Mutations in a minibinder against Methylobacter FliT

The target was the protein FliT from Methylobacter: MHTKADQLLDLTRAMLAAAQSDDWDEFELQEQQRSAMLDVIFGNQDDMESAKLYLADAIEQLLLIDQEITALISQQRDLASQELRHLKHARQGNKAYQIAADDPL

The starting binder was: SASERIEDLRRRAIEARTPEERRELLRQLIEAFRSAGYEDPARLVEDALENAERPDLYRHTIRTAMLRYYKALRQ

This is the structural model for those sequences.
Amino acid sequence: MHTKADQLLDLTRAMLAAAQSDDWDEFELQEQQRSAMLDVIFGNQDDMESAKLYLADAIEQLLLIDQEITALISQQRDLASQELRHLKHARQGNKAYQIAADDPL
Amino acid sequence: SASERIEDLRRRAIEARTPEERRELLRQLIEAFRSAGYEDPARLVEDALENAERPDLYRHTIRTAMLRYYKALRQ
């Protein structure tokens, strides 16, 4: 059985690899697993004391990787936000046009 | 407790839908961190308040701040 530190590192490295490959669906799947694991570890006082002792170095490594993930998300954010806004406006415009086109005689 | 409030704010912040709501929850998270003495995660969130405008950056800001908080709990 892998240690919880090894599992968190594997998930975080998978998140980075997904971000580097522009695979944001895979990124979110891996991140959800990491978040669930962190919630278990840090959501209970007994688990929190144990986590302090054995996860210190792992959390520092997670933070270094998360810095690179932040940079990748920042590089993609303007293109993704612009594309999402275009799709959202196109749908709203089509809906308004469709409502006007359905206006009966 | 401080830790319960910080975890509650994290959960609520992930569900926030508008930039205004996101910014307000980030401000509350900053205060919760500072009130409890966790300056490093508070500064990270304070320096990244504009990320409330962008959902992917916003969510990742919260993730990184929580890791800094968990690091600080070691002490």
């Amino acid at each position: 059985m892998h240690t919880k530190a090894d599992q968190l590192l594997d998930l975080t490295r998978a998140m980075l690899a997904a971000a580097q490959s522009d695979d944001w669906d895979e990124f979110e799947l891996q991140e959800q697993q990491r978040s669930a694991m962190l919630d278990v570890i840090f959501g209970n006082q007994d688990d929190m004391e144990s986590a302090k002792l054995y996860l210190a170095d792992a959390i520092e490594q997670l933070l270094l990787i998360d810095q690179e993930i932040t940079a990748l998300i920042s590089q993609q954010r303007d293109l993704a936000s612009q594309e999402l806004r275009h799709l959202k406006h196109a749908r709203q415009g089509n809906k308004a046009y469709q409502i006007a086109a359905d206006d009966p005689l | 407790s401080a830790s319960e409030r910080i975890e509650d704010l994290r959960r609520r912040a992930i569900e926030a839908r508008t930039p205004e709501e996101r910014r307000e929850l980030l401000r509350q998270l900053i205060e919760a961190f500072r009130s409890a003495g966790y300056e490093d995660p508070a500064r990270l969130v304070e320096d990244a308040l504009e990320n409330a405008e962008r959902p992917d950056l916003y969510r990742h800001t919260i993730r990184t701040a929580m890791l800094r908080y968990y690091k600080a709990l070691r002490q």

All structures were computed, and effects on binding were judged from the scoring of their modelled interfaces rather than measured.

The first candidate, R74L, was predicted to bind better than the starting design. Arg74, near the end of the binder's fourth helix, had rested against target Ala56. Leucine kept that contact and also reached target Phe42, Met48, Lys52 and Leu55, a largely nonpolar patch that probably suited a branched hydrocarbon better than a charged side chain. The binder shifted, and its His60 gained hydrogen bonds to target Glu31 and Thr70. This candidate became the incumbent.

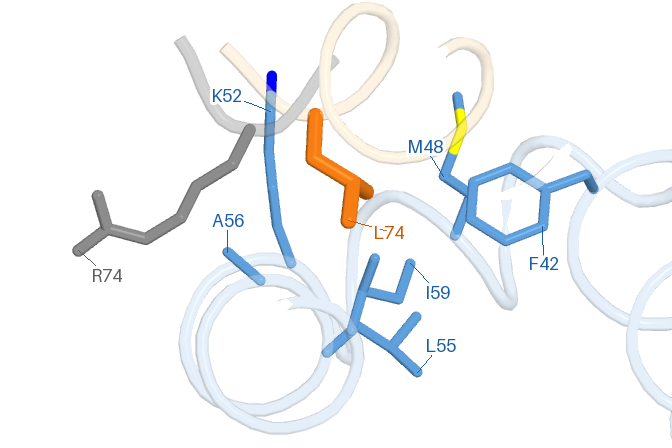
R74L with target Phe42, Met48, Lys52, Leu55 and Ala56, showing the old side chain in gray, the new in orange and target residues in blue. These views use one predicted model apiece and draw its polar contacts as dashes; the text goes by what most predictions agree on, which may be fewer bonds.

With H60Y, the modelled interface deteriorated sharply, and the incumbent stayed. His60, earlier in the same helix, had lain against target Asp66, Ile69, Thr70 and Ile73, hydrogen bonding to Glu31, Thr70 and the Asp66 backbone. Tyrosine retained only contact with Thr70, the binder moved, and its Thr64 lost a hydrogen bond to target Asp66. The larger ring apparently could not reproduce the close polar fit of the imidazole.

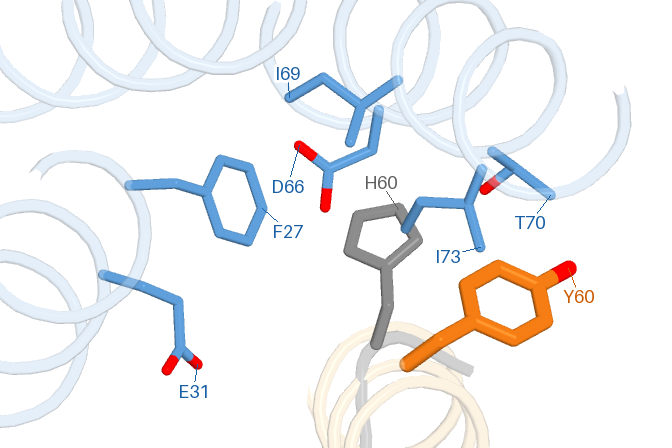
H60Y with target Glu31, Asp66, Ile69, Thr70 and Ile73.

L57I + R63I was inferior by the score and was dropped. In helix 4, Ile57 kept leucine's contact with target Ile73 and added Ser74, while Ile63 still touched target Glu31 but gave up arginine's salt bridges to Glu28 and Glu31. Hydrogen bonds from binder His60 to target Glu31 and binder Thr64 to target Asp66 also disappeared. These polar losses may together have mattered in this setting, but neither mutation was tested alone.

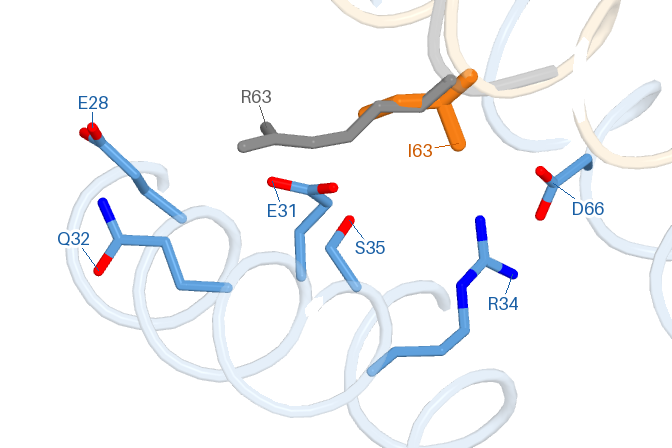
R63I with target Glu28, Glu31, Arg34 and Ser35.

The calculation favored T61L + R68A, and both helix 4 mutations were carried forward. Thr61 had made no persistent contact, and leucine only grazed target Thr70. Arg68 had leaned on target Leu63, which alanine scarcely reached. Meanwhile, binder Arg63 traded its salt bridge with target Glu31 for a hydrogen bond to Ser35. These contacts offered no clear explanation for the gain.

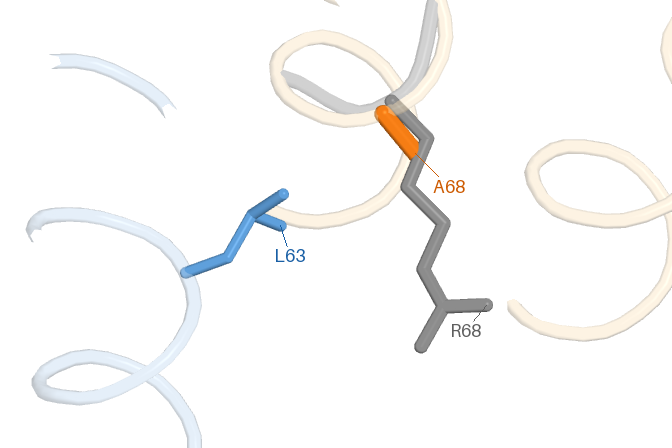
R68A with target Leu63.

T64F + Y70R was predicted to destabilize the complex severely and was discarded. In helix 4, Thr64 had hydrogen bonded to target Asp66, and Tyr70 had covered target Leu38 and Phe42. The binder now docked differently, with Phe64 against target Thr70, Ile73 and Ser74, and Arg70 lying along target Ser35 and Leu38 and pairing with Asp39. Added bulk at a polar site, the loss of an aromatic ring from a nonpolar one, or both may have upset the earlier arrangement.

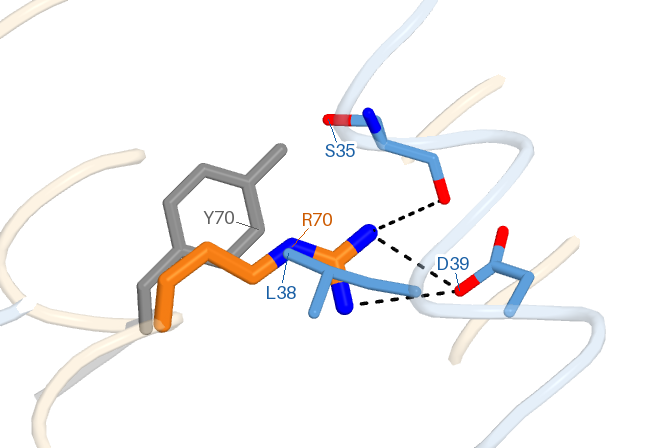
Y70R with target Ser35, Leu38 and Asp39, the old binder superimposed on the new pose.

H60R + L67F was predicted to bind far worse, so the incumbent stood. Arg60 formed salt bridges with target Glu31 and Asp66, but it lost histidine's hydrogen bonds and approached the positive charge of target Arg34. Farther along the helix, Phe67 kept leucine's contacts with target Arg34, Leu38, Ile59, Leu62 and Leu63 and added Asp66, which lost its hydrogen bond to binder Thr64. The new charge pairs seemingly could not make up for a disturbed fit, though either larger side chain might have been responsible.

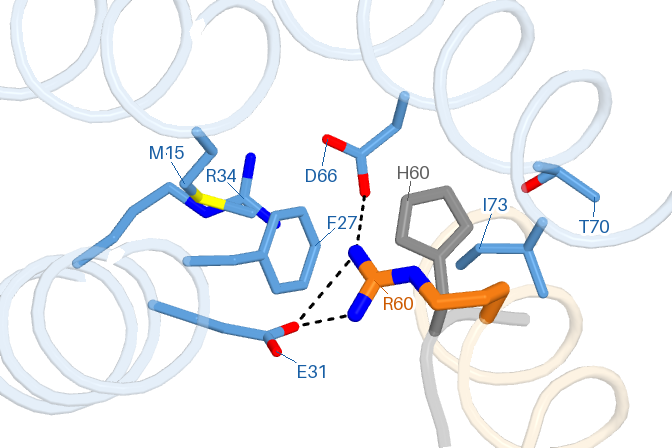
H60R with target Phe27, Glu31, Arg34, Asp66, Thr70 and Ile73.

R63H left the score essentially unchanged and was not adopted. Arg63 had lain against target Glu31 and Ser35, hydrogen bonding to the serine, whereas histidine touched only Glu31. This suggested that the Ser35 interaction contributed little.

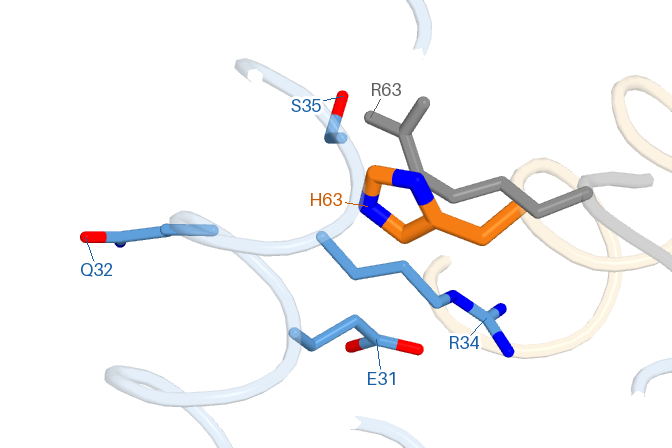
R63H with target Glu31 and Ser35.

The calculation strongly disfavored T64Y + Y70L, and neither mutation was kept. Tyr64 reached target Leu63 and hydrogen bonded to Gln67, but lost threonine's hydrogen bond to target Asp66. Leu70 held on to target Phe42 without spanning to Leu38, and binder Leu67 also lost contact with that leucine. Again a large ring at position 64 had come with the removal of one at 70, so their costs could not be separated.

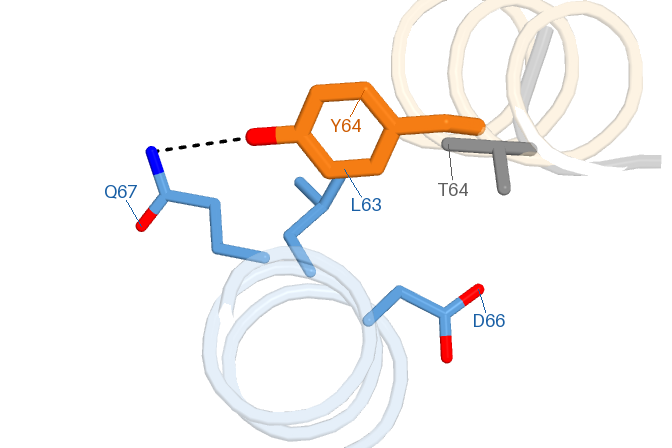
T64Y with target Leu63, Asp66 and Gln67.

E53N + D56R was predicted to stabilize the complex and became the incumbent. Asp56, early in helix 4, had only skimmed target Ile73 and Gln76. Arginine lay against target Trp24 and Ile73, formed a salt bridge with Glu28 and hydrogen bonded to Gln76. In the preceding loop, Glu53 had lacked a lasting contact, and asparagine just brushed target Asp102, Pro104 and Leu105. A long, positive side chain plausibly suited the aromatic and acidic surface opposite position 56, although the gain belonged to the pair.

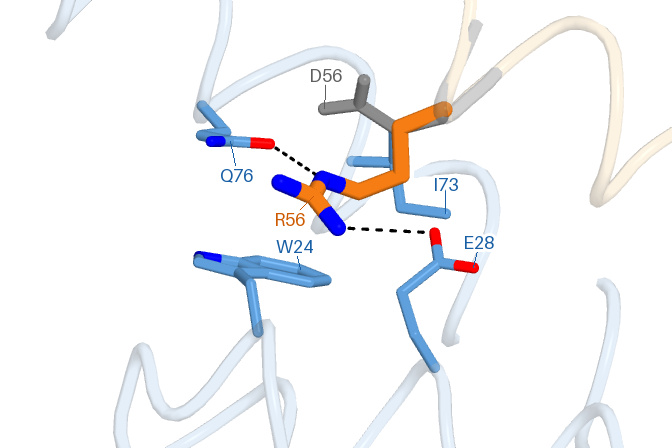
D56R with target Trp24, Glu28, Ile73 and Gln76.

H60N + L67Y was far inferior by the score and was set aside. Asn60 kept the hydrogen bond to target Thr70 and contact with Ile73, but no longer engaged Glu31, Asp66 or Ile69. Tyr67 retained leucine's contacts with target Leu38, Leu62 and Leu63 while hydrogen bonding to Glu31 and Arg34. Binder Arg56 and Thr64 lost their hydrogen bonds to target Gln76 and Asp66, respectively. Asparagine may have underfilled its site, or tyrosine may have disturbed the neighboring polar groups.

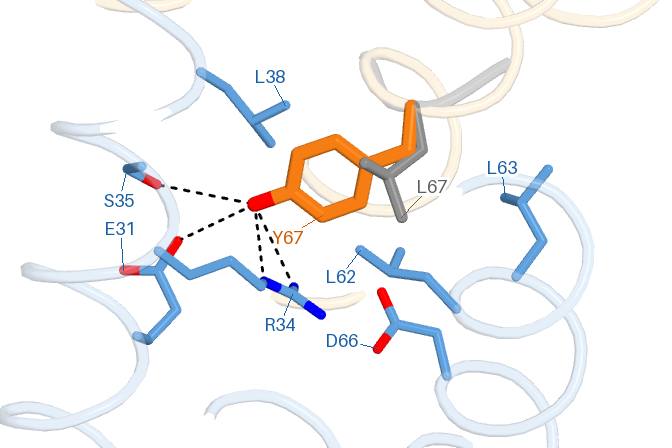
L67Y with target Glu31, Arg34, Leu38, Leu62 and Leu63.

R10P + R54I was predicted to bind about as well as the incumbent, which remained. Proline, usually a poor helix former, removed the salt bridge from Arg10 in helix 1 to target Asp39. In the loop, Ile54 still touched target Arg77 but lacked arginine's hydrogen bonds to the backbone of target Ile73 and Ser74. The binder shifted, and relief of repulsion may have offset these losses, since its Glu7 no longer sat near target Asp39 and position 54 no longer presented a positive charge to Arg77.

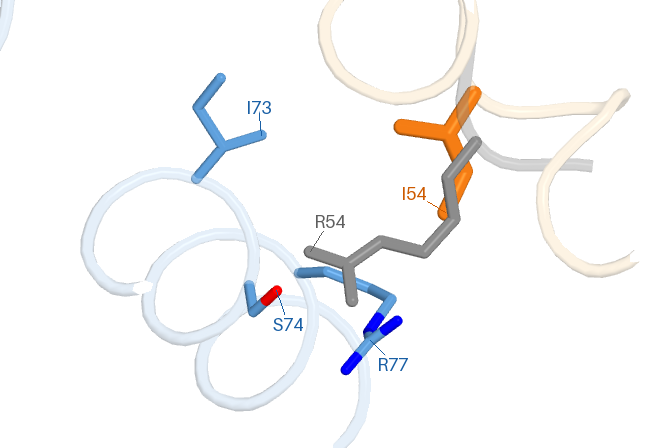
R54I with target Ile73, Ser74 and Arg77.

The calculation was indifferent to N53D + R54F, and the loop stayed as it was. Asp53 lost asparagine's faint contact with the target's tail, while Phe54 exchanged arginine's backbone hydrogen bonds for packing against target Gln76 and Arg77. Binder Asn51 and Leu57 also engaged Arg77, perhaps compensating.

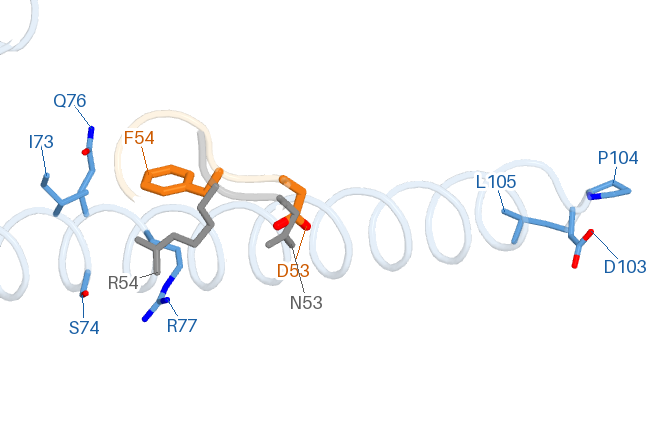
N53D + R54F with target Ile73, Ser74, Gln76, Arg77, Pro104 and Leu105.

With R59K + L73V, the modelled interface neither improved nor deteriorated, and the incumbent held. In helix 4, Lys59 lost arginine's salt bridge to target Glu28 and only grazed Glu31. Val73 settled against target Met48, whereas leucine had hardly reached Phe42 and Lys52. Either both positions mattered little or their effects cancelled.

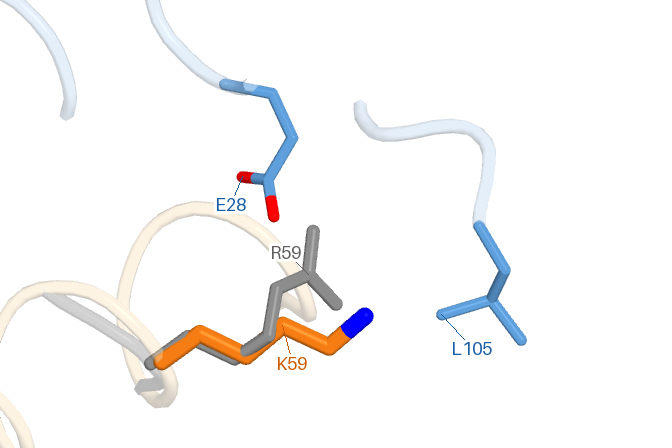
R59K with target Glu28 and Leu105.

R17H + P19H scored level with the incumbent and was not retained. Neither binder position, in a loop and helix 2 respectively, held a steady contact with the target before or after, which probably explained the lack of effect.

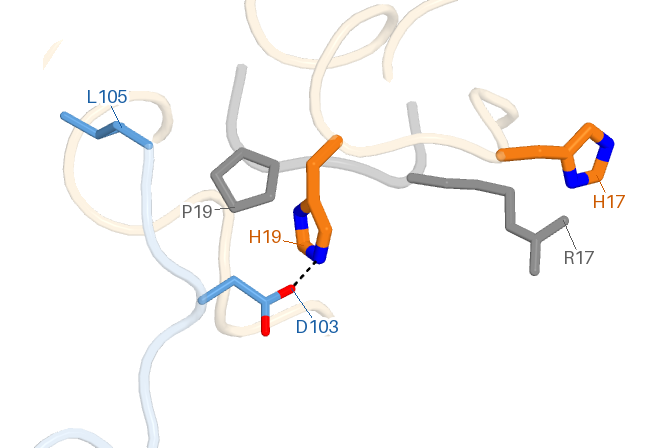
R17H + P19H with target Asp103 and Leu105.

R22L + A52M made no appreciable difference to predicted binding and was left behind. Binder position 22 in helix 2 and position 52 in a loop remained without lasting target contacts, so the added hydrophobic surface presumably had nothing to bury against. Elsewhere, binder Arg63 took over from Arg59 in pairing with target Glu28.

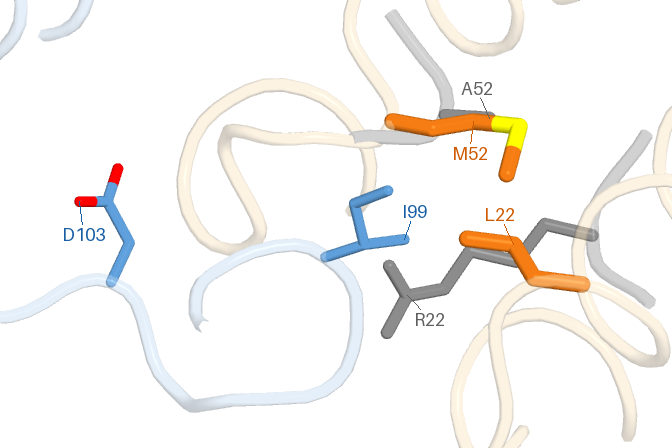
R22L + A52M with target Ile99 and Asp103.

N53D + R63I was neither favored nor disfavored, leaving the incumbent in place. Asp53 again lost touch with the target's tail, and Ile63 kept target Glu31 but released Ser35. The binder shifted, and its Arg59 paired with Glu31. Unlike in the earlier R63I candidate, the arginine being replaced had no salt bridges to lose, which may explain the milder result, although the accompanying mutation also differed.

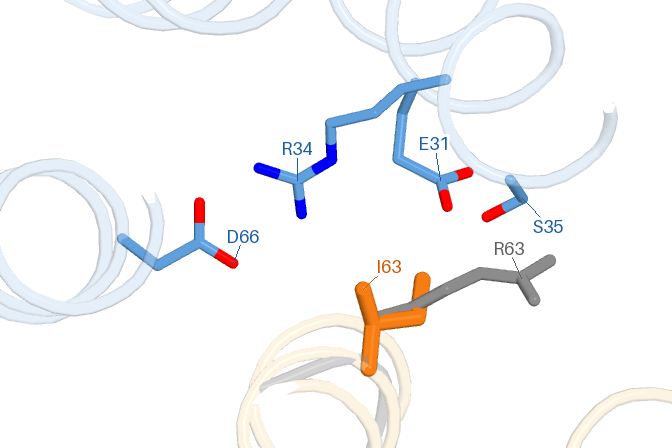
R63I with target Glu31, Arg34, Ser35 and Asp66.

N53E + K71L was predicted to leave the complex about as stable and was not taken forward. Restoring Glu53 removed the loop's light contact with the target's tail. Late in helix 4, Leu71 replaced lysine's salt bridge to target Glu60 with packing against Ala56 and Glu60, possibly an even trade.

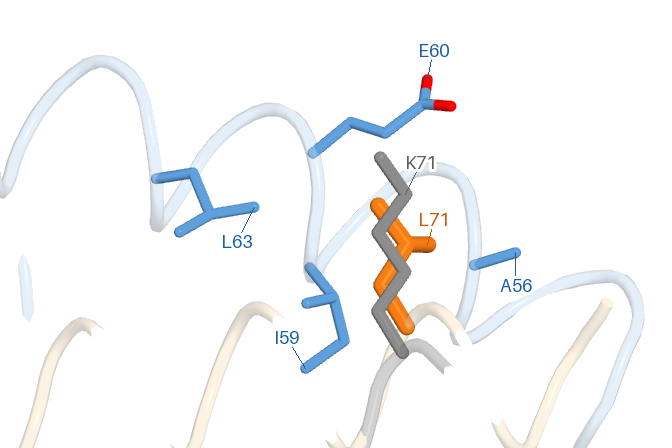
K71L with target Ala56, Ile59, Glu60 and Leu63.

The best design overall carried E53N + D56R + T61L + R68A + R74L and was predicted to bind far better than the start. Its interface was modelled with confidence, and its sequence was: SASERIEDLRRRAIEARTPEERRELLRQLIEAFRSAGYEDPARLVEDALENANRPRLYRHLIRTAMLAYYKALLQ

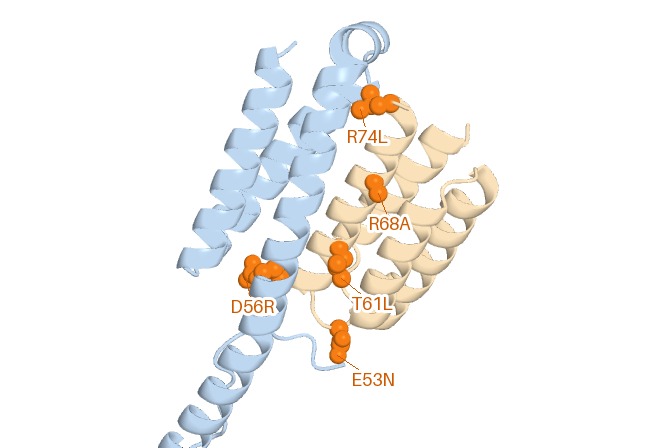
The whole final complex, with the target pale blue, the binder pale orange and side chains that differ from the start as orange spheres.

Taken together, the predictions favored a binder whose fourth helix matched the changing chemistry of the FliT surface. Toward the helix end, this meant hydrophobic side chains: Leu74 in the patch around target Phe42, Met48 and Leu55, Tyr70 across target Leu38 and Phe42, and Leu67 against target Leu38, Leu62 and Leu63. In the middle it meant compact hydrogen bonding residues, with His60 fitted against target Asp66 and Thr70, and Thr64 bonded to Asp66. At the helix start, the favored design had arginine at 56, reaching target Trp24, Glu28 and Gln76. The evidence was most direct for Leu74 and His60, since the other preferences came from paired mutations.

The calculations tolerated the substitutions tried at binder positions 53, 54, 59, 71 and 73, gave mixed results at 63, and showed no gain from candidates that changed only residues outside the interface. They argued against arginine at 74, against replacing His60, and against combinations that put aromatic bulk at 64 or 67 or removed the ring at 70, even when these brought new salt bridges or hydrogen bonds.